# Fitting a minibinder to an archaeal DUF424 family protein

The surface covered on this archaeal DUF424 family protein consists mostly of strands and their adjoining loops. Hydrophobic side chains lie across it, interspersed with polar groups and exposed backbone. A 94-residue minibinder meets it with two helices and the loop between them.

Target sequence: MFIRLASGVKNRSTNLCTSSDLMIMTKIHTSGSETILAACDSELLGKTLEEGDICISVNSTFFGETEVTEDEFRGMLACATSANIVGEKAVNIAIELNCIHPDAVMRILGVPYAMFFNMG

Starting binder sequence: QKYSVDVGDYSIYLELLSESGDTKRYKLIIEDKNGKETIAYVDITDDSVTIESDSNDPKMDRMIRMVAARLMVQPFTPLEILLMLYSLLLYLNQ

This is the structural model for those sequences.
Amino acid sequence: MFIRLASGVKNRSTNLCTSSDLMIMTKIHTSGSETILAACDSELLGKTLEEGDICISVNSTFFGETEVTEDEFRGMLACATSANIVGEKAVNIAIELNCIHPDAVMRILGVPYAMFFNMG
Amino acid sequence: QKYSVDVGDYSIYLELLSESGDTKRYKLIIEDKNGKETIAYVDITDDSVTIESDSNDPKMDRMIRMVAARLMVQPFTPLEILLMLYSLLLYLNQ
């Protein structure tokens, strides 16, 4: 049994673990017959990643509509024909599913950013 | 703004030809391992994308549509555009 917060104090939503199980922000973009799954680790949404001359914004307009669990994200990736993915959790899941070419991963402040395309 | 990327046996060139009001027009050239060029023009507005292409290859058609879709859904920084083109060629060479 694990109901816990440090010092025995709990800080929880009204659902026991539902909001803590949601980890990946997602949004599906459609243009003609093409779709793009945009996804990021939830904690990255709204942040700007800067390293030297490189700057990537994890903006909510592109990356954030629906927060999902890792298992839900796996299901979305399995059906996706292309994606933009940011974050250690999201990118690792995509790598597990063999969606990501290893050379397509760029890192900014250690945060992985990758695109994939299912060529058919 | 002009972008040119070579990976393996393929190269891809993307150029913003004009930007007037809410309309952007791009030229896209993909050259395959045999030197065959596929040329496309992509017109993007806030709510539409139009592609003019001389392609008769479904794979090249799909690549053009993928680029056009990415250009439509949000303005990307130059680095993000380069990463998109680079990544596309990585998958094309698989």

All structures and binding effects described here are predicted by computation, and none has been measured in a laboratory.

Each round mutates the reference, meaning the best design so far, and is compared with it. The binder's first interface helix includes positions 62 to 73, and its second includes 79 to 91. Residues belong to the binder unless identified as the target's.

## 1. What does Arg65Tyr + Leu83Tyr + Met84Tyr do?

The variant comes out far behind in the prediction, with no reliable binding arrangement. In the reference, Arg65 hydrogen-bonds to target Ser33 and forms a salt bridge with target Glu34, while Leu83 and Met84 rest on target Met115. Tyrosine cannot supply arginine's charge, and the added rings may crowd the interface.

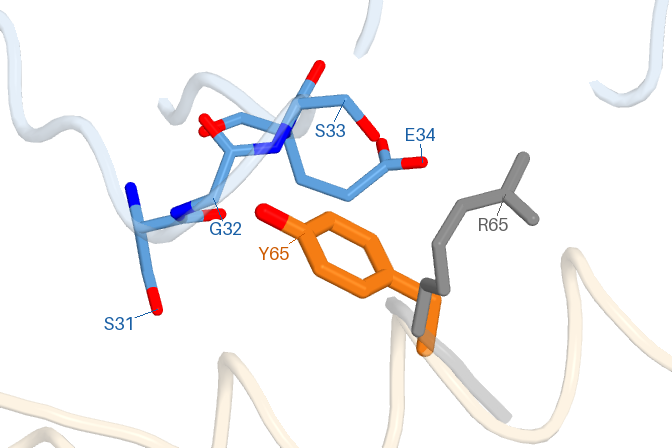
Arg65Tyr, laid onto the reference pose, is shown near target Ser33 and Glu34, with the old side chain gray, the new one orange and target residues blue. The close-ups each come from a single predicted structure, whose polar contacts are dashed; the text counts only contacts that most of the models share.

## 2. How does Met72His + Gln74Val + Glu80Ala fare?

The modelled interface deteriorates. His72 adds a hydrogen bond to target Ser31, and Val74 still touches target Phe62, but the short Ala80 only grazes target Ile56, which glutamate lay against. The binder shifts, bringing Pro75 onto target Ser57 and Asn59 while Arg70 leaves target Phe117. The new contacts apparently do not repay the losses.

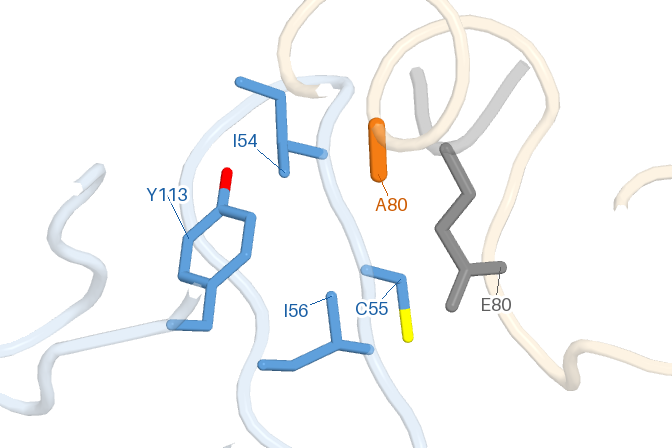
Glu80Ala is shown with target Ile54, Cys55, Ile56 and Tyr113.

## 3. What follows from Thr77Tyr + Glu80Ile + Ser87Met?

This design falls far behind in the prediction and finds no dependable placement. Thr77 only brushes target Cys55 in the reference, Glu80 lies on target Ile56, and Ser87 meets target Phe117. More hydrophobic bulk looks reasonable beside such partners, but there may be too little room for it.

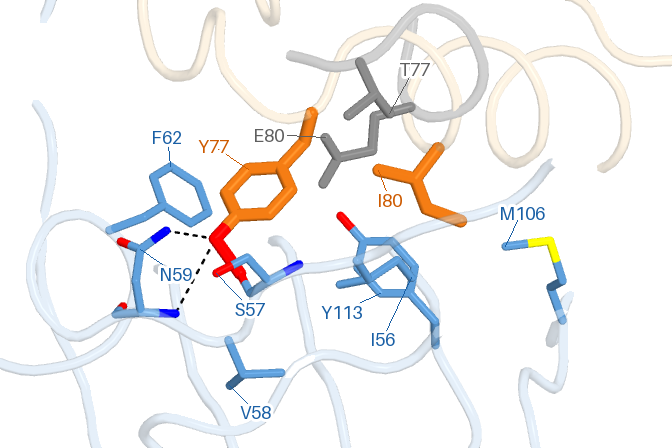
Glu80Ile and Thr77Tyr appear with target Ile56, Ser57, Asn59 and Phe62.

## 4. What happens with Arg62Ala + Arg65Met + Leu90Phe?

The modelled interface deteriorates sharply, leaving the binder's position uncertain. Both arginines form salt bridges with target Glu34 in the reference, and neither replacement is charged. Leu90, which fits against target His101, Asp103 and Ala104, also becomes a rigid ring. Lost charge pairing, poor fit or both could be responsible.

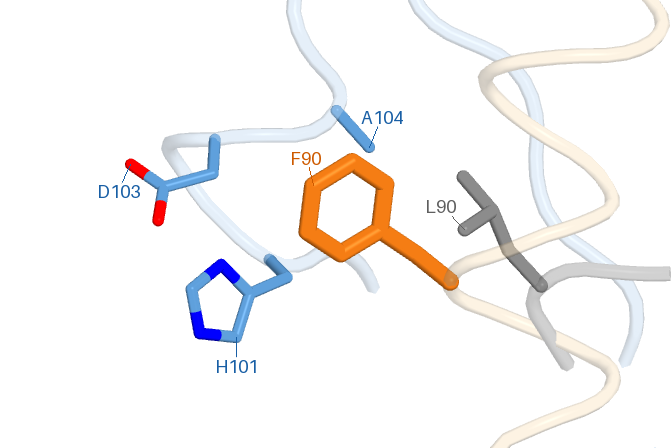
Leu90Phe is drawn beside target His101, Asp103 and Ala104.

## 5. Where does Arg65Lys + Leu88Asn + Tyr91Trp lead?

It lands far behind in the prediction, without a trustworthy pose. Lysine preserves the charge at 65, but asparagine puts a polar group where Leu88 touches target Phe117. Tyr91 nestles among target His101, Phe116, Phe117 and Met119 and hydrogen-bonds to the target backbone. Tryptophan, larger and without a hydroxyl, may be unable to copy that fit.

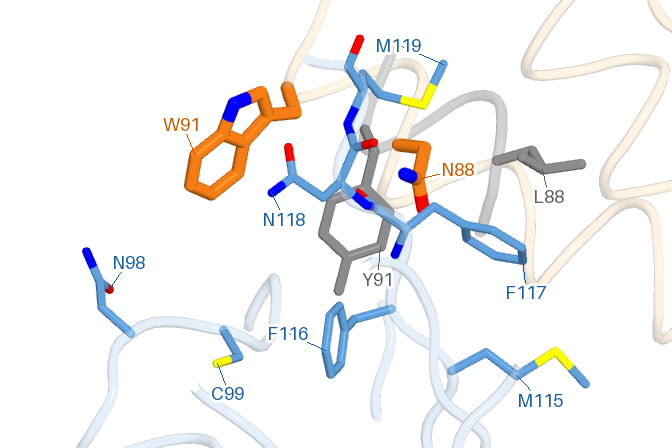
Tyr91Trp and Leu88Asn, laid onto the reference pose, are shown with target Phe116, Phe117 and Met119.

## 6. What is the effect of Arg65Gln + Tyr91Gly?

Here the modelled interface deteriorates greatly, and no convincing complex emerges. Glutamine cannot form Arg65's salt bridge with target Glu34. Glycine removes the whole Tyr91 side chain, with its packing and hydrogen bonding, and also tends to loosen helices.

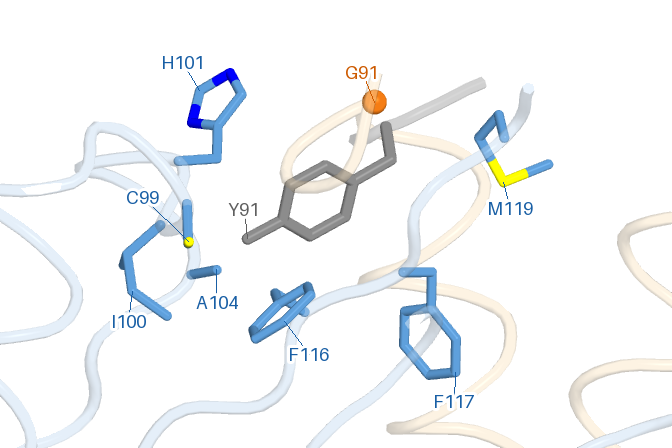
Tyr91Gly, laid onto the reference pose, appears with target His101, Phe116, Phe117 and Met119.

## 7. How does Arg70Ala + Tyr91Leu compare?

The pair comes out far behind in the prediction, with no settled position on the target. Arg70 lies across target Ile36 and Phe117 and hydrogen-bonds to target Ser82, Ala83 and Asn84, a reach that alanine lacks. Leucine keeps position 91 hydrophobic but has neither ring nor hydroxyl. Either loss could matter.

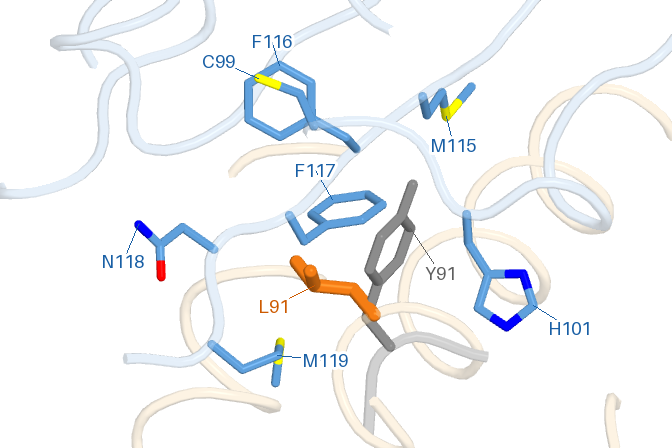
Tyr91Leu, laid onto the reference pose, is drawn with target His101, Met115, Phe117 and Met119.

## 8. What comes of Met63Phe + Leu90Thr + Gln94His?

The modelled interface deteriorates by a wide margin. Phe63 touches target Phe117 instead of target Met119, and Met66 loses target Met119 too. The smaller Thr90 keeps target His101 but no longer reaches target Asp103 or Ala104, while His94 has only a faint version of glutamine's contact with that histidine. Thinner packing on both helices is a plausible cause.

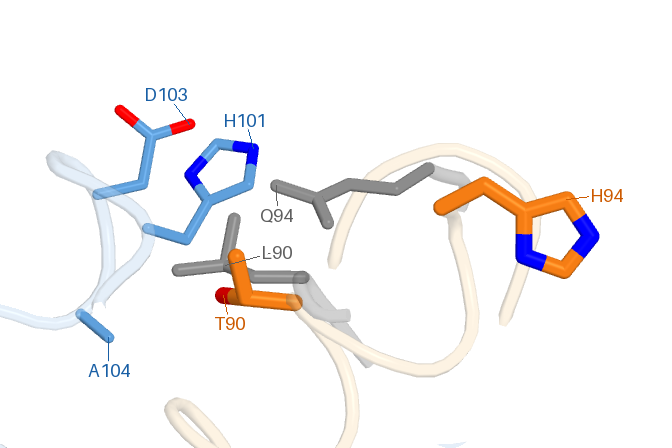
Leu90Thr and Gln94His are shown with target His101, Asp103 and Ala104.

## 9. What does Met66Ile + Ser87Val do?

The variant comes out ahead in the prediction and becomes the reference. Ile66 retains methionine's contacts with target Phe117 and Met119. Val87 reaches target Ala104 and Met115 as well as the Phe117 that serine touched. A compact nonpolar side chain seems to suit this hydrophobic spot, though neither mutation is tested alone. The gain comes even as Arg65 loses its salt bridge with target Glu34.

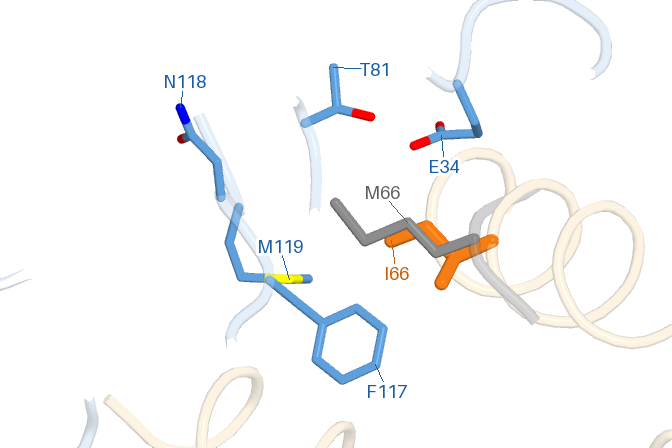
Met66Ile is shown with target Glu34, Phe117 and Met119.

## 10. How does Arg70His + Leu79Ser + Leu83Phe fare?

The modelled interface improves, and all three mutations are carried forward. Leu83 touches only target Met106 in the outgoing reference, whereas Phe83 spreads over target Ala104, Val105, Met106, Tyr113, Ala114 and Met115. Ser79 stays against target Ile54 and adds hydrogen bonds to the backbone of target Asp53 and Cys55. His70 keeps arginine's packing and its bond to target Asn84, but not the one to target Ser82. Broader packing and new backbone bonds may both contribute.

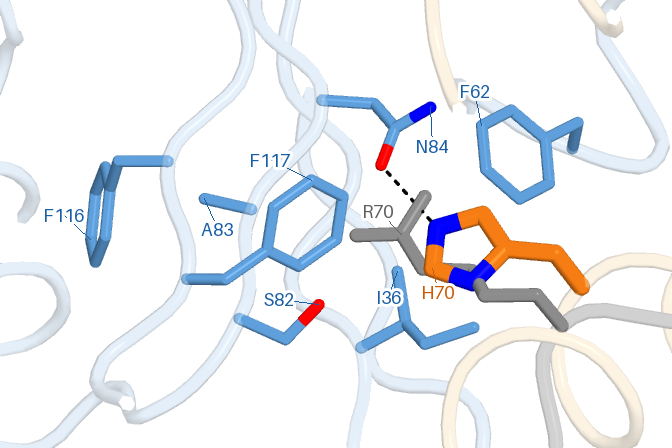
Arg70His is drawn with target Ile36, Ser82, Asn84 and Phe117.

## 11. What happens with Arg62Asn + Ile66Gly?

This pair falls behind in the prediction. Asn62 gives up arginine's salt bridge to target Glu34 and only skims target Asn118. Gly66 has no side chain to cover target Phe117 and Met119, as isoleucine did. Shortening both residues probably leaves this part of the first helix with little grip.

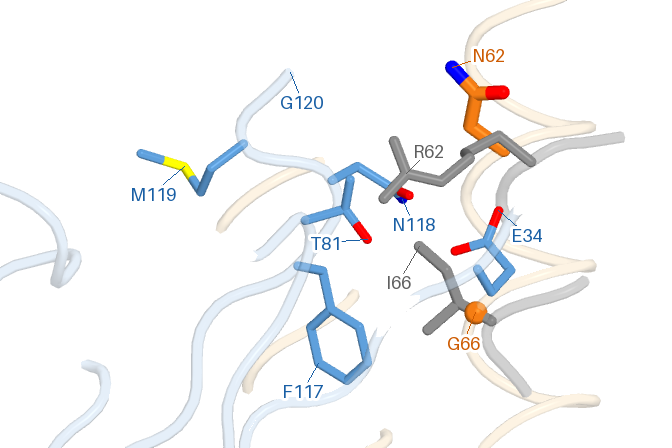
Arg62Asn and Ile66Gly appear with target Glu34, Phe117, Asn118 and Met119.

## 12. Where does Arg62Lys + Ile66Lys + Tyr91Lys lead?

The modelled interface deteriorates. Lys62 turns from target Glu34 to target Met119. Lys66 keeps isoleucine's packing while adding a salt bridge to target Glu34 and a hydrogen bond to the backbone of target Asn118. Lys91, however, touches only target Met119, giving up tyrosine's wider packing and its bonds to the backbone of target Cys99 and His101. That loss may outweigh the gains.

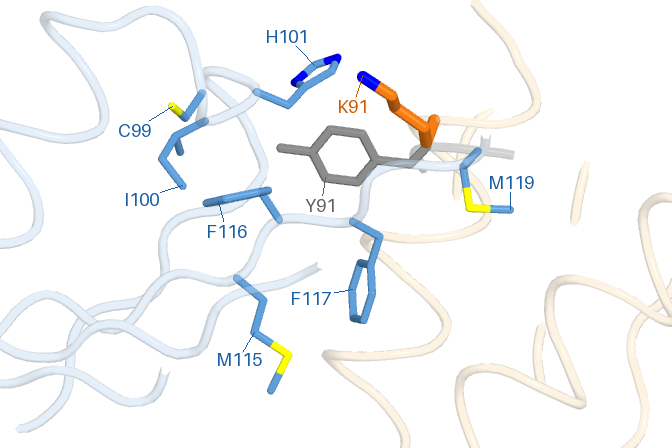
Tyr91Lys is shown with target Cys99, His101, Phe116, Phe117 and Met119.

## 13. What follows from Ile66Lys + Pro75Asp + Tyr91Lys?

It comes out behind in the prediction. Lys66 again pairs with target Glu34, while Arg62 lets go of it. Neither proline nor aspartate at loop position 75 makes lasting contact with the target. Lys91 again holds only target Met119, which adds to the suspicion that replacing tyrosine is costly.

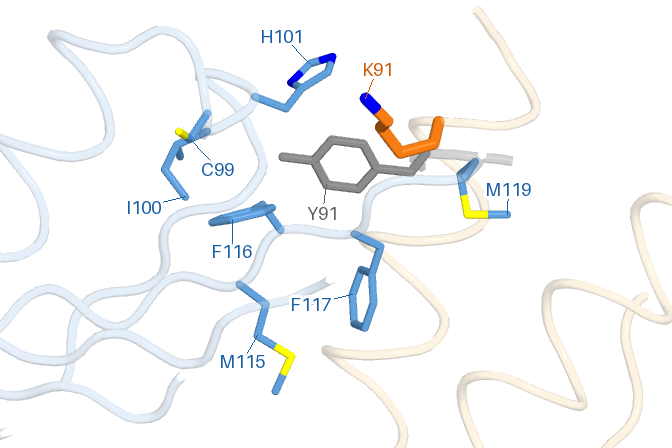
Tyr91Lys is drawn among target His101, Met115, Phe117 and Met119.

## 14. What is the effect of Ile66Lys + Gln74Asn + Phe76Tyr?

The modelled interface improves, making this the new reference. Lys66 lays its carbon chain on target Phe117 and Met119, takes over the target Glu34 salt bridge from Arg62, and hydrogen-bonds to the backbone of target Thr81 and Asn118. In the loop, Asn74 preserves glutamine's contacts with target Asn59 and Phe62. Tyr76 trades packing on target Phe62 for a hydrogen bond to target Asn84.

Ile66Lys also appears in rounds 12 and 13, where Tyr91 is replaced. The contrast suggests that this tyrosine matters, although the other mutations differ too.

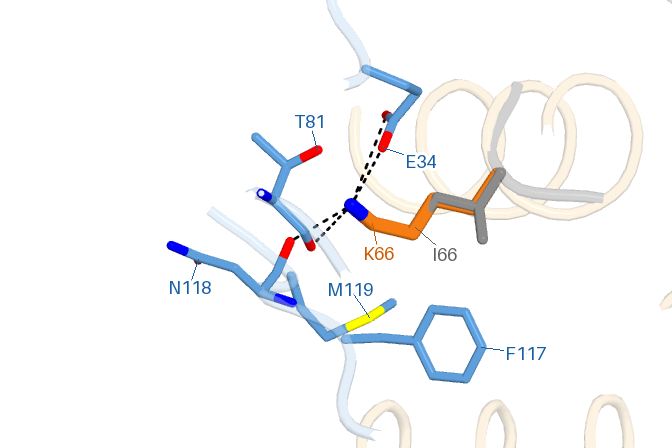
Ile66Lys is shown with target Glu34, Thr81, Phe117, Asn118 and Met119.

## 15. How does Met63Ala + Glu80Leu compare?

The design drops behind in the prediction. Ala63 hardly reaches target Met119, which methionine covered. Leu80 keeps target Ile56 and adds target Tyr113, but cannot make glutamate's hydrogen bond to the backbone of target Ser57. Nearby, Asn74 and Thr77 lose hydrogen bonds as well, so the extra hydrophobic contact appears to be a poor trade.

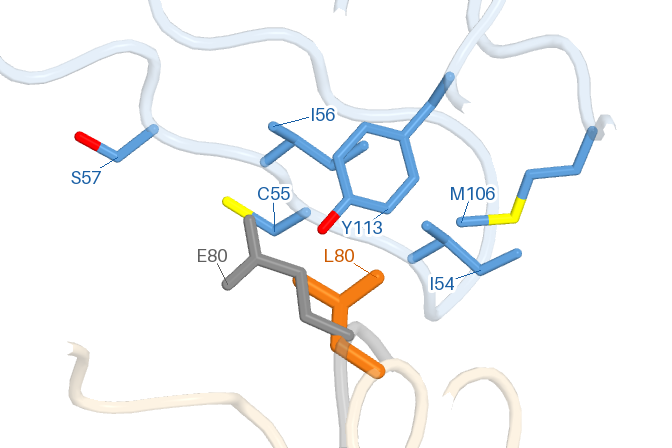
Glu80Leu appears with target Ile56, Ser57 and Tyr113.

## 16. What comes of Phe83Leu + Leu88Glu + Tyr91Phe?

The modelled interface deteriorates severely, and the binder cannot be placed with confidence. Position 83 loses its broadly packed ring, position 88 acquires a charge beside target Phe117, and position 91 loses the hydroxyl available to the target backbone. Since these changes arrive together, the hydroxyl's own value remains unknown.

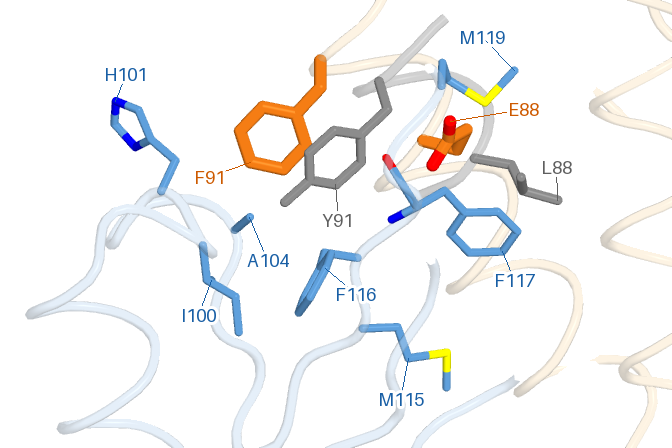
Tyr91Phe and Leu88Glu, laid onto the reference pose, are shown with target His101, Met115 and Phe117.

## 17. What does His70Thr + Glu80Gln + Leu90Arg do?

The variant comes out far behind in the prediction. Thr70 scarcely reaches target Ile36 and Phe117 and lacks histidine's bond to target Ser82. Gln80 fails to hold target Ile56 and Ser57, and Arg90 leaves the patch around target His101 without finding a stable partner. The binder shifts, plausibly because several separate supports weaken at once.

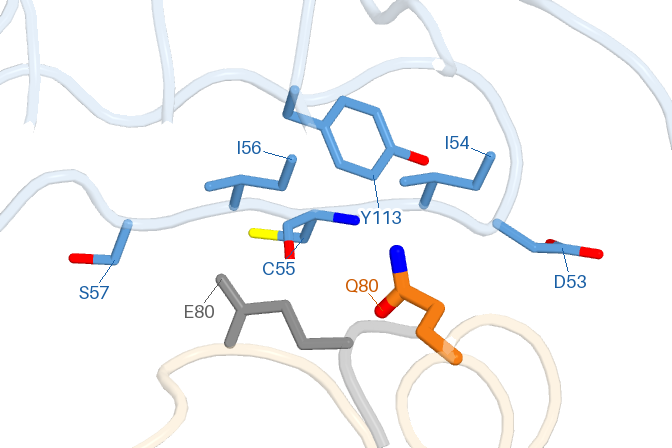
Glu80Gln is drawn with target Cys55, Ile56, Ser57 and Tyr113.

## 18. What happens with Phe83Trp + Leu88Lys + Leu90Phe?

The modelled interface deteriorates drastically, with no credible bound arrangement. Larger rings replace Phe83, by target Met106 and Tyr113, and Leu90, by target His101. Lysine brings a charge to Leu88's place against target Phe117. Crowding and a buried charge are both possible explanations.

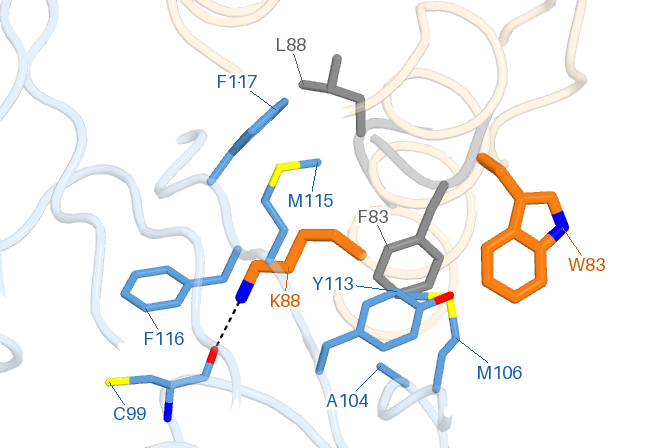
Phe83Trp and Leu88Lys appear with target Met106, Tyr113, Met115 and Phe117.

## What this target wants from a binder

The best design is the reference from round 14, which has a confidently modelled interface and comes out far ahead of the start in the prediction. It carries Met66Lys + Arg70His + Gln74Asn + Phe76Tyr + Leu79Ser + Leu83Phe + Ser87Val.

Final binder sequence: QKYSVDVGDYSIYLELLSESGDTKRYKLIIEDKNGKETIAYVDITDDSVTIESDSNDPKMDRMIRKVAAHLMVNPYTPSEILFMLYVLLLYLNQ

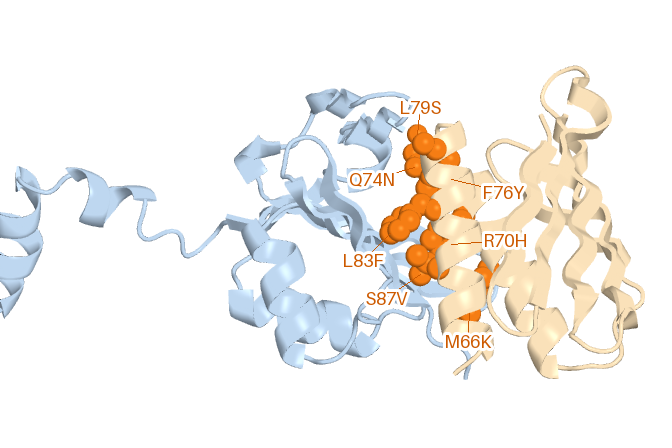
The final complex is shown with the target pale blue, the binder pale orange and side chains that differ from the start as orange spheres.

Because mutations always come in groups, preferences at single positions are inferences.

On the second helix, the predictions favor closely fitted hydrophobic side chains: Phe83 across target Met106, Tyr113 and Met115, a compact Val87, and leucines at 88 and 90. Tyr91 combines broad packing with backbone hydrogen bonds, and every variant replacing it falls behind.

On the first helix, they favor side chains that both pack and make polar contacts. Lys66 covers target Phe117 and Met119 while reaching target Glu34, and His70 bonds to target Ser82 while lying on target Ile36. Arg62 and Met63 add contact with target Met119. Arg65 has no steady contact in the final model, although every variant replacing it fares badly.

Around the connecting loop, they favor hydrogen-bonding groups: Asn74 and Tyr76 for the target's asparagines, and Thr77, Ser79 and Glu80 for its exposed backbone.

The predictions argue against shrinking 62, 63 or 66 to very short side chains, placing alanine or threonine at 70, making 88 polar or charged, going larger than phenylalanine at 83, and replacing Glu80, Leu90 or Tyr91.